# Substitutions in a minibinder against a Halorhodospira anti-sigma-factor antagonist

A tryptophan is the most distinctive residue in the binding site of this target, an anti-sigma-factor antagonist from Halorhodospira. It lies on a largely helical surface, covered by the strands and loops of an 88-residue minibinder. All structures, and every gain, loss or tie in binding, are computed rather than measured.

Target sequence: MTRAALENGVDGRWRVTGRLELDTVGALWPQGTALFTAEGGVCEIDLAGVERTDSAGVALLIDWTRQARAHGGRLCLCHVPQQLLAIVHASGAEGVLEIADEPA

Starting binder: LRKLKLVRPDPLELDDIEVYEVPVPIDDDERDYVVYFFFNKNGELRGVALWDKEEGKLVLDYSENATPEEKEEIKKILEELGAEVIEQ

Structure prediction before any mutation:
């Protein structure tokens, strides 16, 4: 069973890996809330390691984005997997999330 | 998370779903975007809805463990909140 993980990379980006799904997002929620509300700048999140996702994964990213903005920061998502992008488009979340246009 | 309590005129209590509403105040607001989390009485997450009310886009996913009764209540809650829930 691959659970989700949130790690800080050596390049200053945060990385999410594993399954970002309804049954796994709960463990990440408080970690991201604590990290992304403690800084007033731009935090980048690399999503290349996300193996599977669903609407709960998008919901987590939306809530993290909302909380970061409420504390004077913002989140930028990069290497967004196609599965996650499809949900973002289906739910209109592209107007909420800040997604970088980066080559894979 | 902000818990949303719904007051119903005639509550028939088969299963209680607790609803958490996360308004998304992008650019101050008023995008009319909201995320809902649906938990059962035991605190288990049973559903998530992503709703862009301005564009009329709604995505709803359920836990693999959600019962038919829990799914029906989640749909009723979304309909009471103004959603048109269509499932295939």
């Amino acid at each position: 069973m691959t659970r989700a993980a949130l790690e800080n990379g050596v390049d200053g980006r945060w990385r999410v890996t594993g399954r970002l799904e309804l049954d796994t997002v709960g463990a990440l929620w408080p970690q991201g809330t604590a990290l992304f509300t403690a800084e007033g700048g731009v935090c980048e999140i690399d999503l290349a390691g996300v193996e599977r996702t669903d609407s709960a994964g998008v919901a987590l990213l939306i809530d993290w984005t909302r909380q970061a903005r409420a504390h004077g920061g913002r989140l930028c998502l990069c290497h967004v997997p196609q599965q996650l992008l499809a949900i973002v488009h289906a739910s209109g979340a592209e107007g909420v999330l800040e997604i970088a246009d980066e080559p894979a | 998370l902000r818990k949303l309590k719904l007051v119903r005129p005639d509550p028939l209590e088969l299963d209680d779903i607790e609803v958490y509403e996360v308004p998304v105040p992008i650019d101050d607001d008023e995008r009319d975007y909201v995320v809902y989390f649906f938990f059962n009485k035991n605190g288990e997450l049973r559903g998530v809805a992503l709703w862009d009310k301005e564009e009329g886009k709604l995505v709803l996913d359920y836990s693999e463990n959600a019962t038919p009764e829990e799914k029906e209540e989640i749909k009723k809650i979304l309909e009471e909140l103004g959603a048109e829930v269509i499932e295939q």

Each mutant is built on and compared with the reference, the best design so far. All substitutions are in the binder.

## The central strands and adjoining loops

Once p.Tyr33Thr + p.Phe37Trp is introduced, the predicted interaction stays about the same, and the reference stands. On strand 2, Tyr33 packs against target Ile62, Ser91, Gly92, Ala93 and Val96 and hydrogen-bonds to Ser91. Threonine retains only the bond to the Ser91 backbone. Trp37 keeps target Ala59 but trades Trp29 for Leu60. New contacts elsewhere may offset the lost packing.

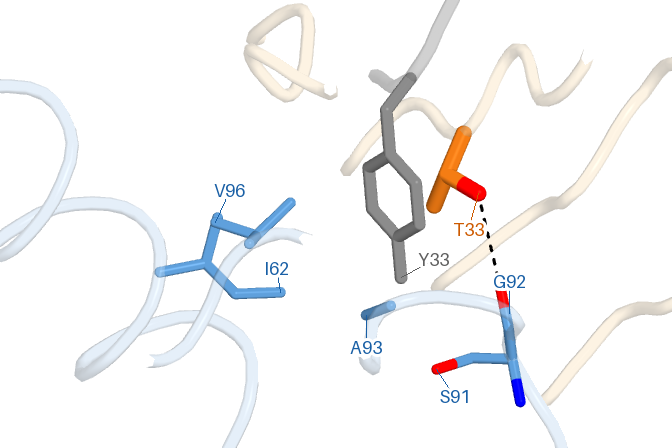
p.Tyr33Thr near target Ile62, Ser91 and Val96, with the old side chain gray, the new one orange and target residues blue. In every panel, a dashed line is a polar contact in that particular model; the description keeps to bonds found in a majority of the models.

Benchmarked against the reference, p.Lys5His + p.Tyr20Met + p.Asp52Asn ranks higher for predicted binding and is carried forward. Positions 5 and 20 make no steady contact before or after. On strand 3, Asp52 only grazes target Ser91 and Gly92, whereas Asn52 packs against Gly92 and hydrogen-bonds to its backbone. A neutral amide that can donate a hydrogen bond plausibly suits this loop, although its effect is not isolated.

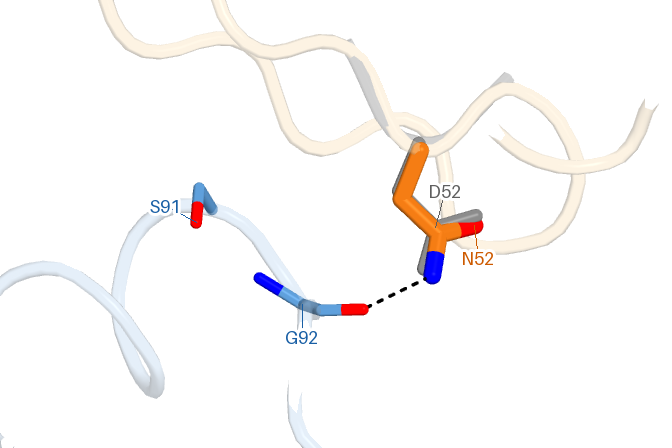
p.Asp52Asn beside target Ser91 and Gly92.

Introducing p.Arg46Gln + p.Ser63Ala leaves predicted affinity essentially unchanged, and neither is kept. Both positions merely brush target Leu22 before and after, so there is probably little to lose.

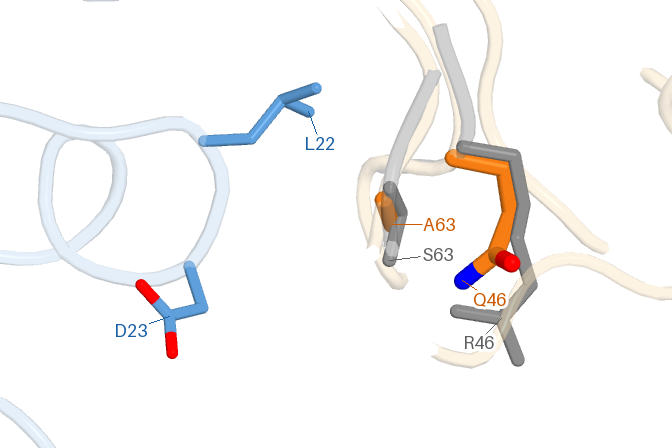
p.Ser63Ala and p.Arg46Gln near target Leu22 and Asp23.

With p.Tyr33Phe + p.Leu45Met, the modelled interaction persists at a similar level, and the reference stays. Phe33 preserves the ring packing but loses the hydrogen bonds to target Ser91, suggesting that the hydroxyl is dispensable. Met45 adds target Val25 to the Leu22 contact, while binder Lys57 loses its bond to the backbone of target His89.

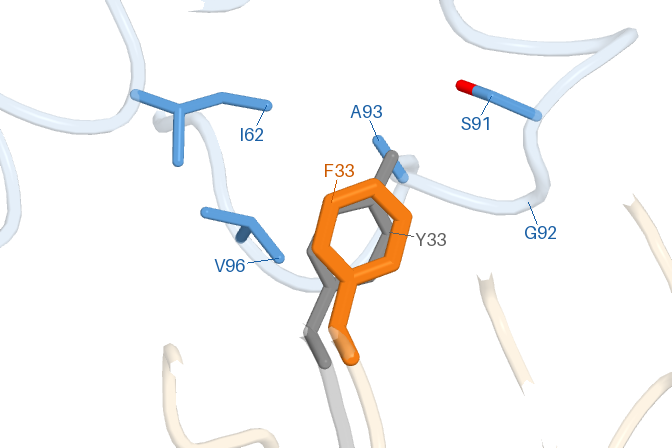
p.Tyr33Phe among target Ile62, Ser91, Gly92, Ala93 and Val96.

## The edges of the sheet and its core

The p.Pro25Ala + p.Ser63Gly mutant ranks about level with the reference for predicted binding and is set aside. Both loop positions are peripheral. Ala25 gives up glancing contacts with target Arg66 and Arg69, and Gly63, like serine, skims target Leu22 and Asp23.

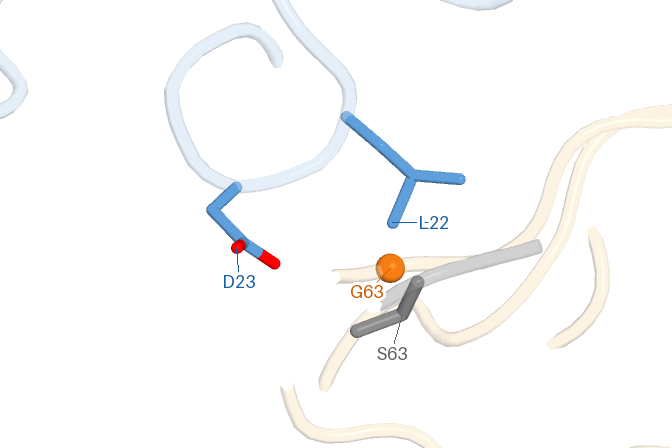
p.Ser63Gly near target Leu22 and Asp23.

Introducing p.Leu14Val + p.Val22Ile + p.Val24Pro roughly maintains computed affinity, so the reference is retained. Position 14 stays clear of the target. On strand 1, the longer Ile22 reaches target Asp63 as well as Arg66. Pro24 loses valine's packing against target Ile62 and Val96, but binder Pro23 and Pro25 settle against Arg66, perhaps compensating.

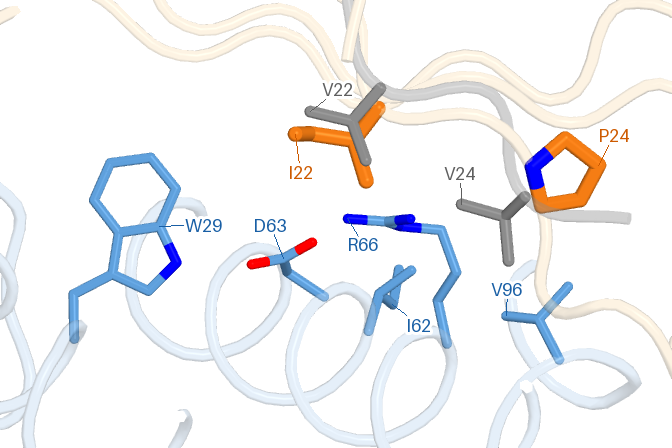
p.Val22Ile and p.Val24Pro with target Ile62, Asp63, Arg66 and Val96.

Once p.Val24Asp + p.Tyr33Phe + p.Phe37Trp is in place, the predicted interaction changes little, and the mutant is not adopted. The charged Asp24 loses target Ile62 and only grazes Val96, while binder Pro25 picks up Ile62, Thr65 and Arg66. Phe33 again packs without hydrogen bonds, and Trp37 adds target Val25 and Leu60 to Trp29 and Ala59. The loop around position 24 appears able to rearrange.

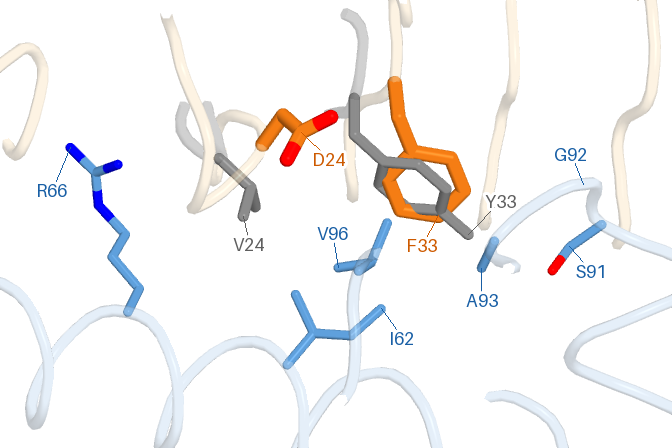
p.Tyr33Phe and p.Val24Asp near target Ile62, Ser91 and Val96.

Against the reference, p.Val22Thr + p.Leu50Ser ranks far lower for predicted binding and is discarded. No reliable bound arrangement emerges, so the new contacts are unknown. In the reference, Val22 rests against target Arg66, and Leu50 on strand 3 sits among target Ser55, Val58, Ala59 and Ser91. A small polar serine would probably leave that space unfilled, though Thr22 may contribute.

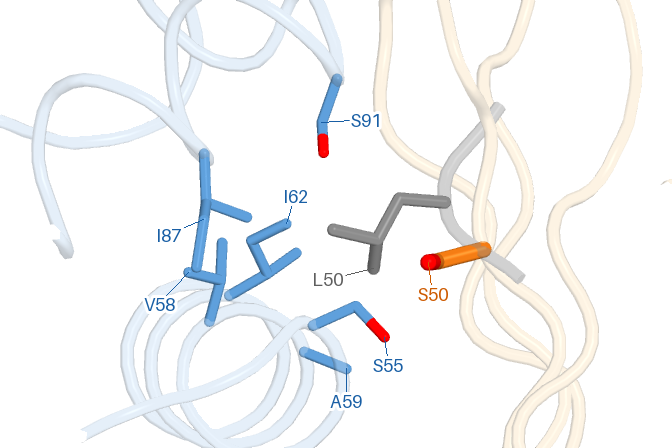
p.Leu50Ser with target Ser55, Val58, Ala59 and Ser91.

Introducing p.Val22Ile + p.Pro25Gly keeps expected affinity about the same, and the reference holds. Ile22 again adds target Asp63 to Arg66, while Gly25 retains only a faint contact with target Arg69.

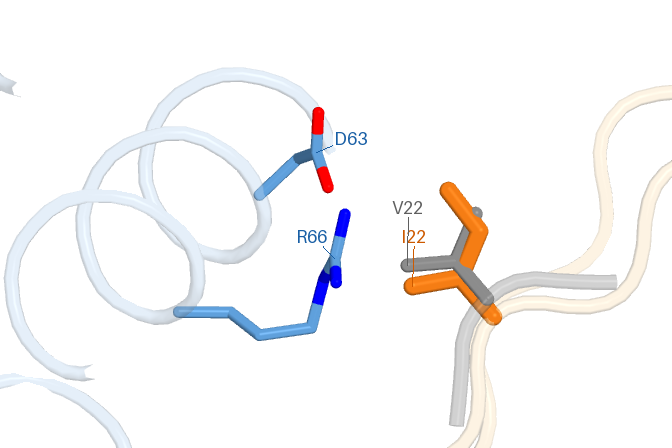
p.Val22Ile beside target Asp63 and Arg66.

## Strand 4 and the surrounding surface

Once p.Asp61Tyr + p.Ser63Asn is introduced, the predicted interaction weakens sharply, and both are dropped. The complex can no longer be modelled with confidence. On strand 4, Asp61 hydrogen-bonds to the side chain and backbone of target Ser55, and a bulky ring may not fit there. Position 63 accepts alanine and glycine, but the larger asparagine could share responsibility.

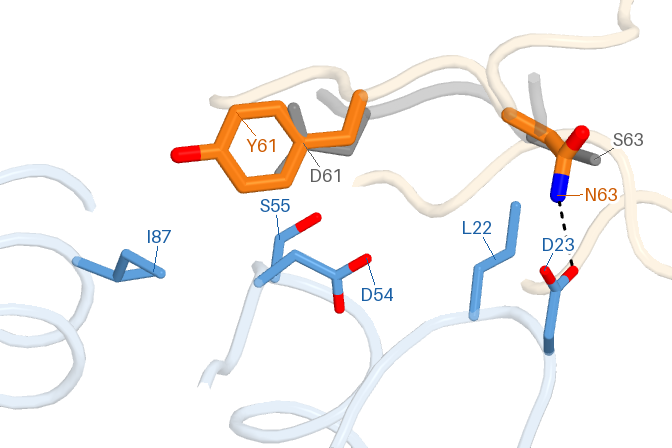
p.Asp61Tyr and p.Ser63Asn near target Leu22, Asp23, Asp54 and Ser55.

Compared with the reference, p.Pro25Glu + p.Tyr62Val ranks about equally for predicted binding and is not kept. Glu25 lies near the target's arginines but only brushes Arg69, forming no salt bridge. Position 62 remains at the margin of target Leu22.

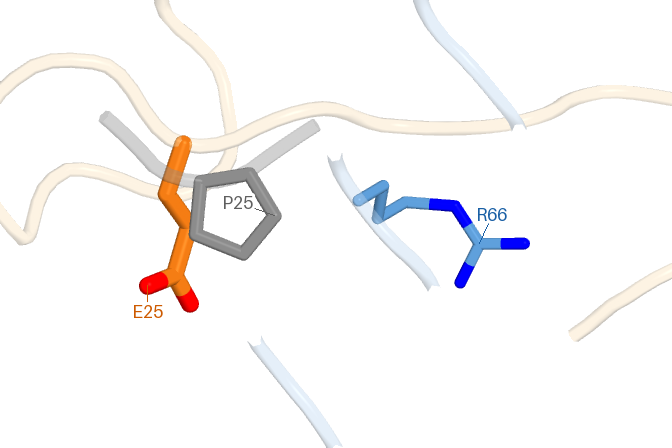
p.Pro25Glu near target Arg66.

Introducing p.Asp32Lys + p.Tyr62Ile raises predicted affinity, and this mutant becomes the reference. Direct contacts do not explain the gain: position 32 makes no steady contact, and Ile62, like tyrosine, only skims target Leu22. Indirect effects may help, since binder Glu64 no longer lies close to the like-charged target Asp23, and binder Pro25 packs against target Arg66.

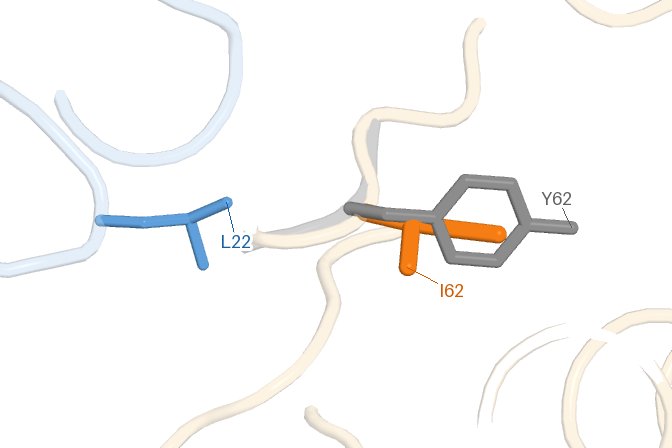
p.Tyr62Ile beside target Leu22.

With p.Arg46Val + p.Leu50Glu, the computed interaction weakens greatly, and the reference is unchanged. No dependable model of the complex results. Arg46 is marginal to target Leu22, whereas Glu50 would bury a charge against target Val58 and Ala59. Together with the serine mutant, this suggests that position 50 needs a hydrophobic side chain, although neither mutant changes it alone.

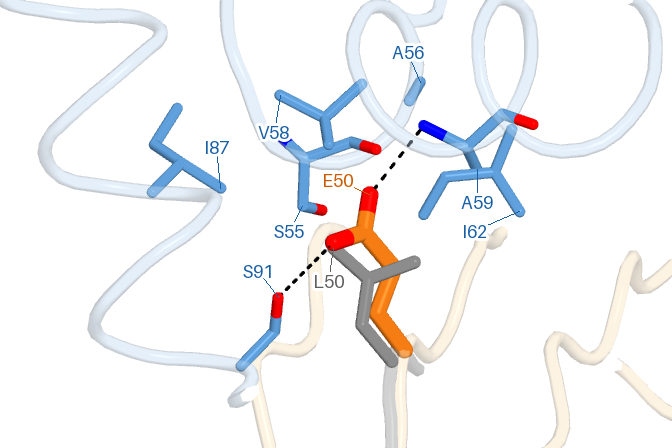
p.Leu50Glu with target Ser55, Val58, Ala59 and Ser91.

Relative to the reference, p.Leu45Trp + p.Asn52Thr ranks much lower for predicted binding and is rejected. Trp45 extends from target Leu22 to Val25, Gly26 and Trp29, so wider contact does not ensure a better design. Thr52 still packs against target Gly92 but loses the backbone hydrogen bond, and binder Glu64 returns to the vicinity of target Asp23. These changes, or crowding by the indole, may explain the drop.

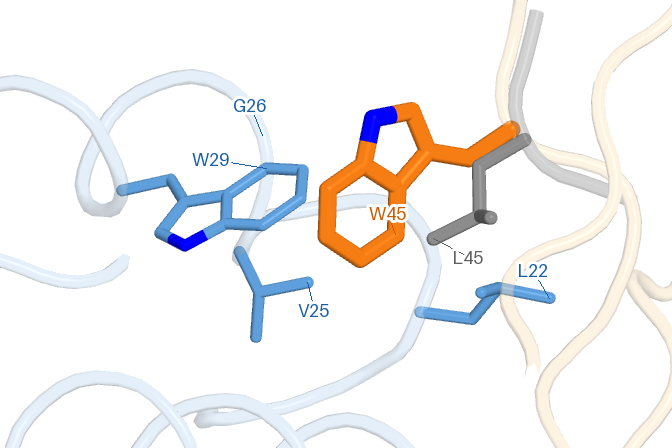
p.Leu45Trp with target Leu22, Val25, Gly26 and Trp29.

Introducing p.Val59Leu + p.Asp61Leu increases predicted affinity, and both enter the reference. Leu59 packs against target Ala90 and Ser91, as valine does. Asp61 hydrogen-bonds to target Ser55 but lies close to the like-charged Asp54. Leu61 gives up those bonds and instead packs against target Leu22, Asp54 and Ser55. Removing the repulsion with a side chain less bulky than tyrosine is a plausible benefit, though Leu59 may also contribute.

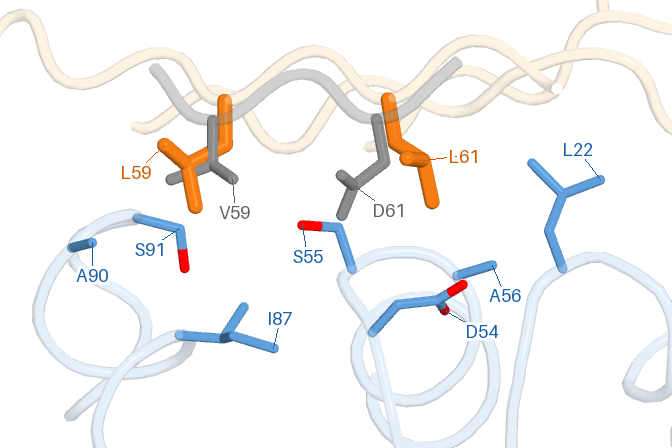
p.Asp61Leu and p.Val59Leu with target Leu22, Asp54, Ser55, Ala90 and Ser91.

## The loop facing target Val96

Once p.Ile26Phe + p.Tyr33Leu + p.Arg46Ile is introduced, the predicted interaction weakens, and the mutant is set aside. Phe26 adds target Gly95 to Val96, and Ile46 remains marginal to target Leu22. Leu33 keeps only target Ser91 and Ala93, without hydrogen bonds, and binder Asn52 loses its bond to target Gly92. Since the earlier threonine mutant tolerates less packing at position 33, losing the ring is not a sufficient explanation.

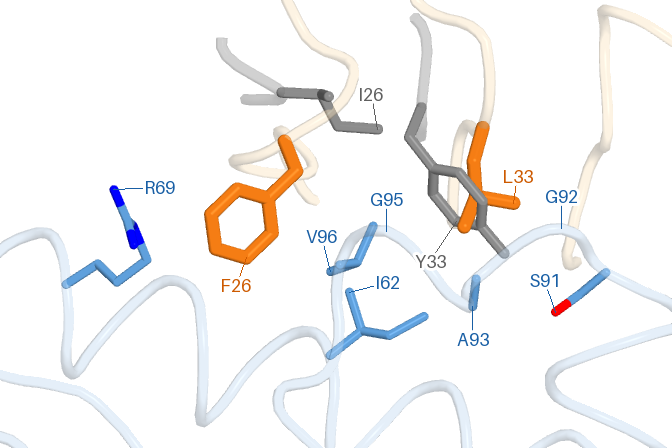
p.Tyr33Leu and p.Ile26Phe near target Ile62, Ser91, Gly95 and Val96.

Benchmarked against the reference, p.Leu6Phe + p.Ile26Phe + p.Arg46Ile ranks lower for predicted binding and is not retained. Position 6 stays off the interface, and Ile46 again only brushes target Leu22. Phe26 reaches target Arg69 alongside Val96, but packing is lost between binder Val24, Tyr33 and Asn52 and target Ile62, Ser91 and Gly92, respectively. The larger ring may displace its neighbours, but both Phe26 mutants also carry Ile46, so the effects cannot be separated.

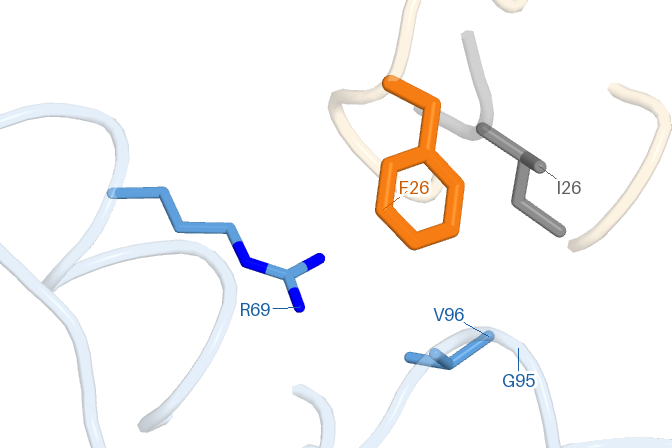
p.Ile26Phe with target Arg69, Gly95 and Val96.

## The complete interface

The best design carries p.Lys5His + p.Tyr20Met + p.Asp32Lys + p.Asp52Asn + p.Val59Leu + p.Asp61Leu + p.Tyr62Ile. Its predicted binding ranks far above that of the starting binder, and its interface is modelled with confidence.

Final binder: LRKLHLVRPDPLELDDIEVMEVPVPIDDDERKYVVYFFFNKNGELRGVALWNKEEGKLLLLISENATPEEKEEIKKILEELGAEVIEQ

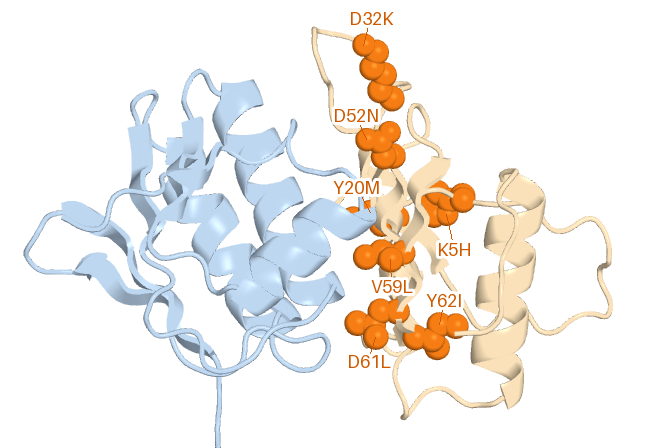
The final complex, with the target pale blue, the binder pale orange and side chains that differ from the start as orange spheres.

The predictions favor a hydrophobic sheet over the target helix that bears Ser55, Val58, Ala59 and Ile62. Binder Val35, Val48 and Leu50 cover this helix, while Met20, Phe37 and Phe39 meet target Trp29. Leucines at binder positions 59 and 61 suit the surfaces around target Ala90 and Leu22, respectively. Asparagine is favored at position 52, where it bonds to the backbone of target Gly92. Tyrosine or phenylalanine at position 33 packs broadly against the target's Ser91 to Val96 stretch, though threonine is also tolerated. Binder positions 24 and 25 are permissive.

With the caveat that every mutant combines substitutions, the predictions argue against polar or charged residues at binder position 50, tyrosine at 61, and acidic side chains close to target Asp23 or Asp54. They also disfavor Trp45 paired with Thr52, and Phe26 paired with Ile46.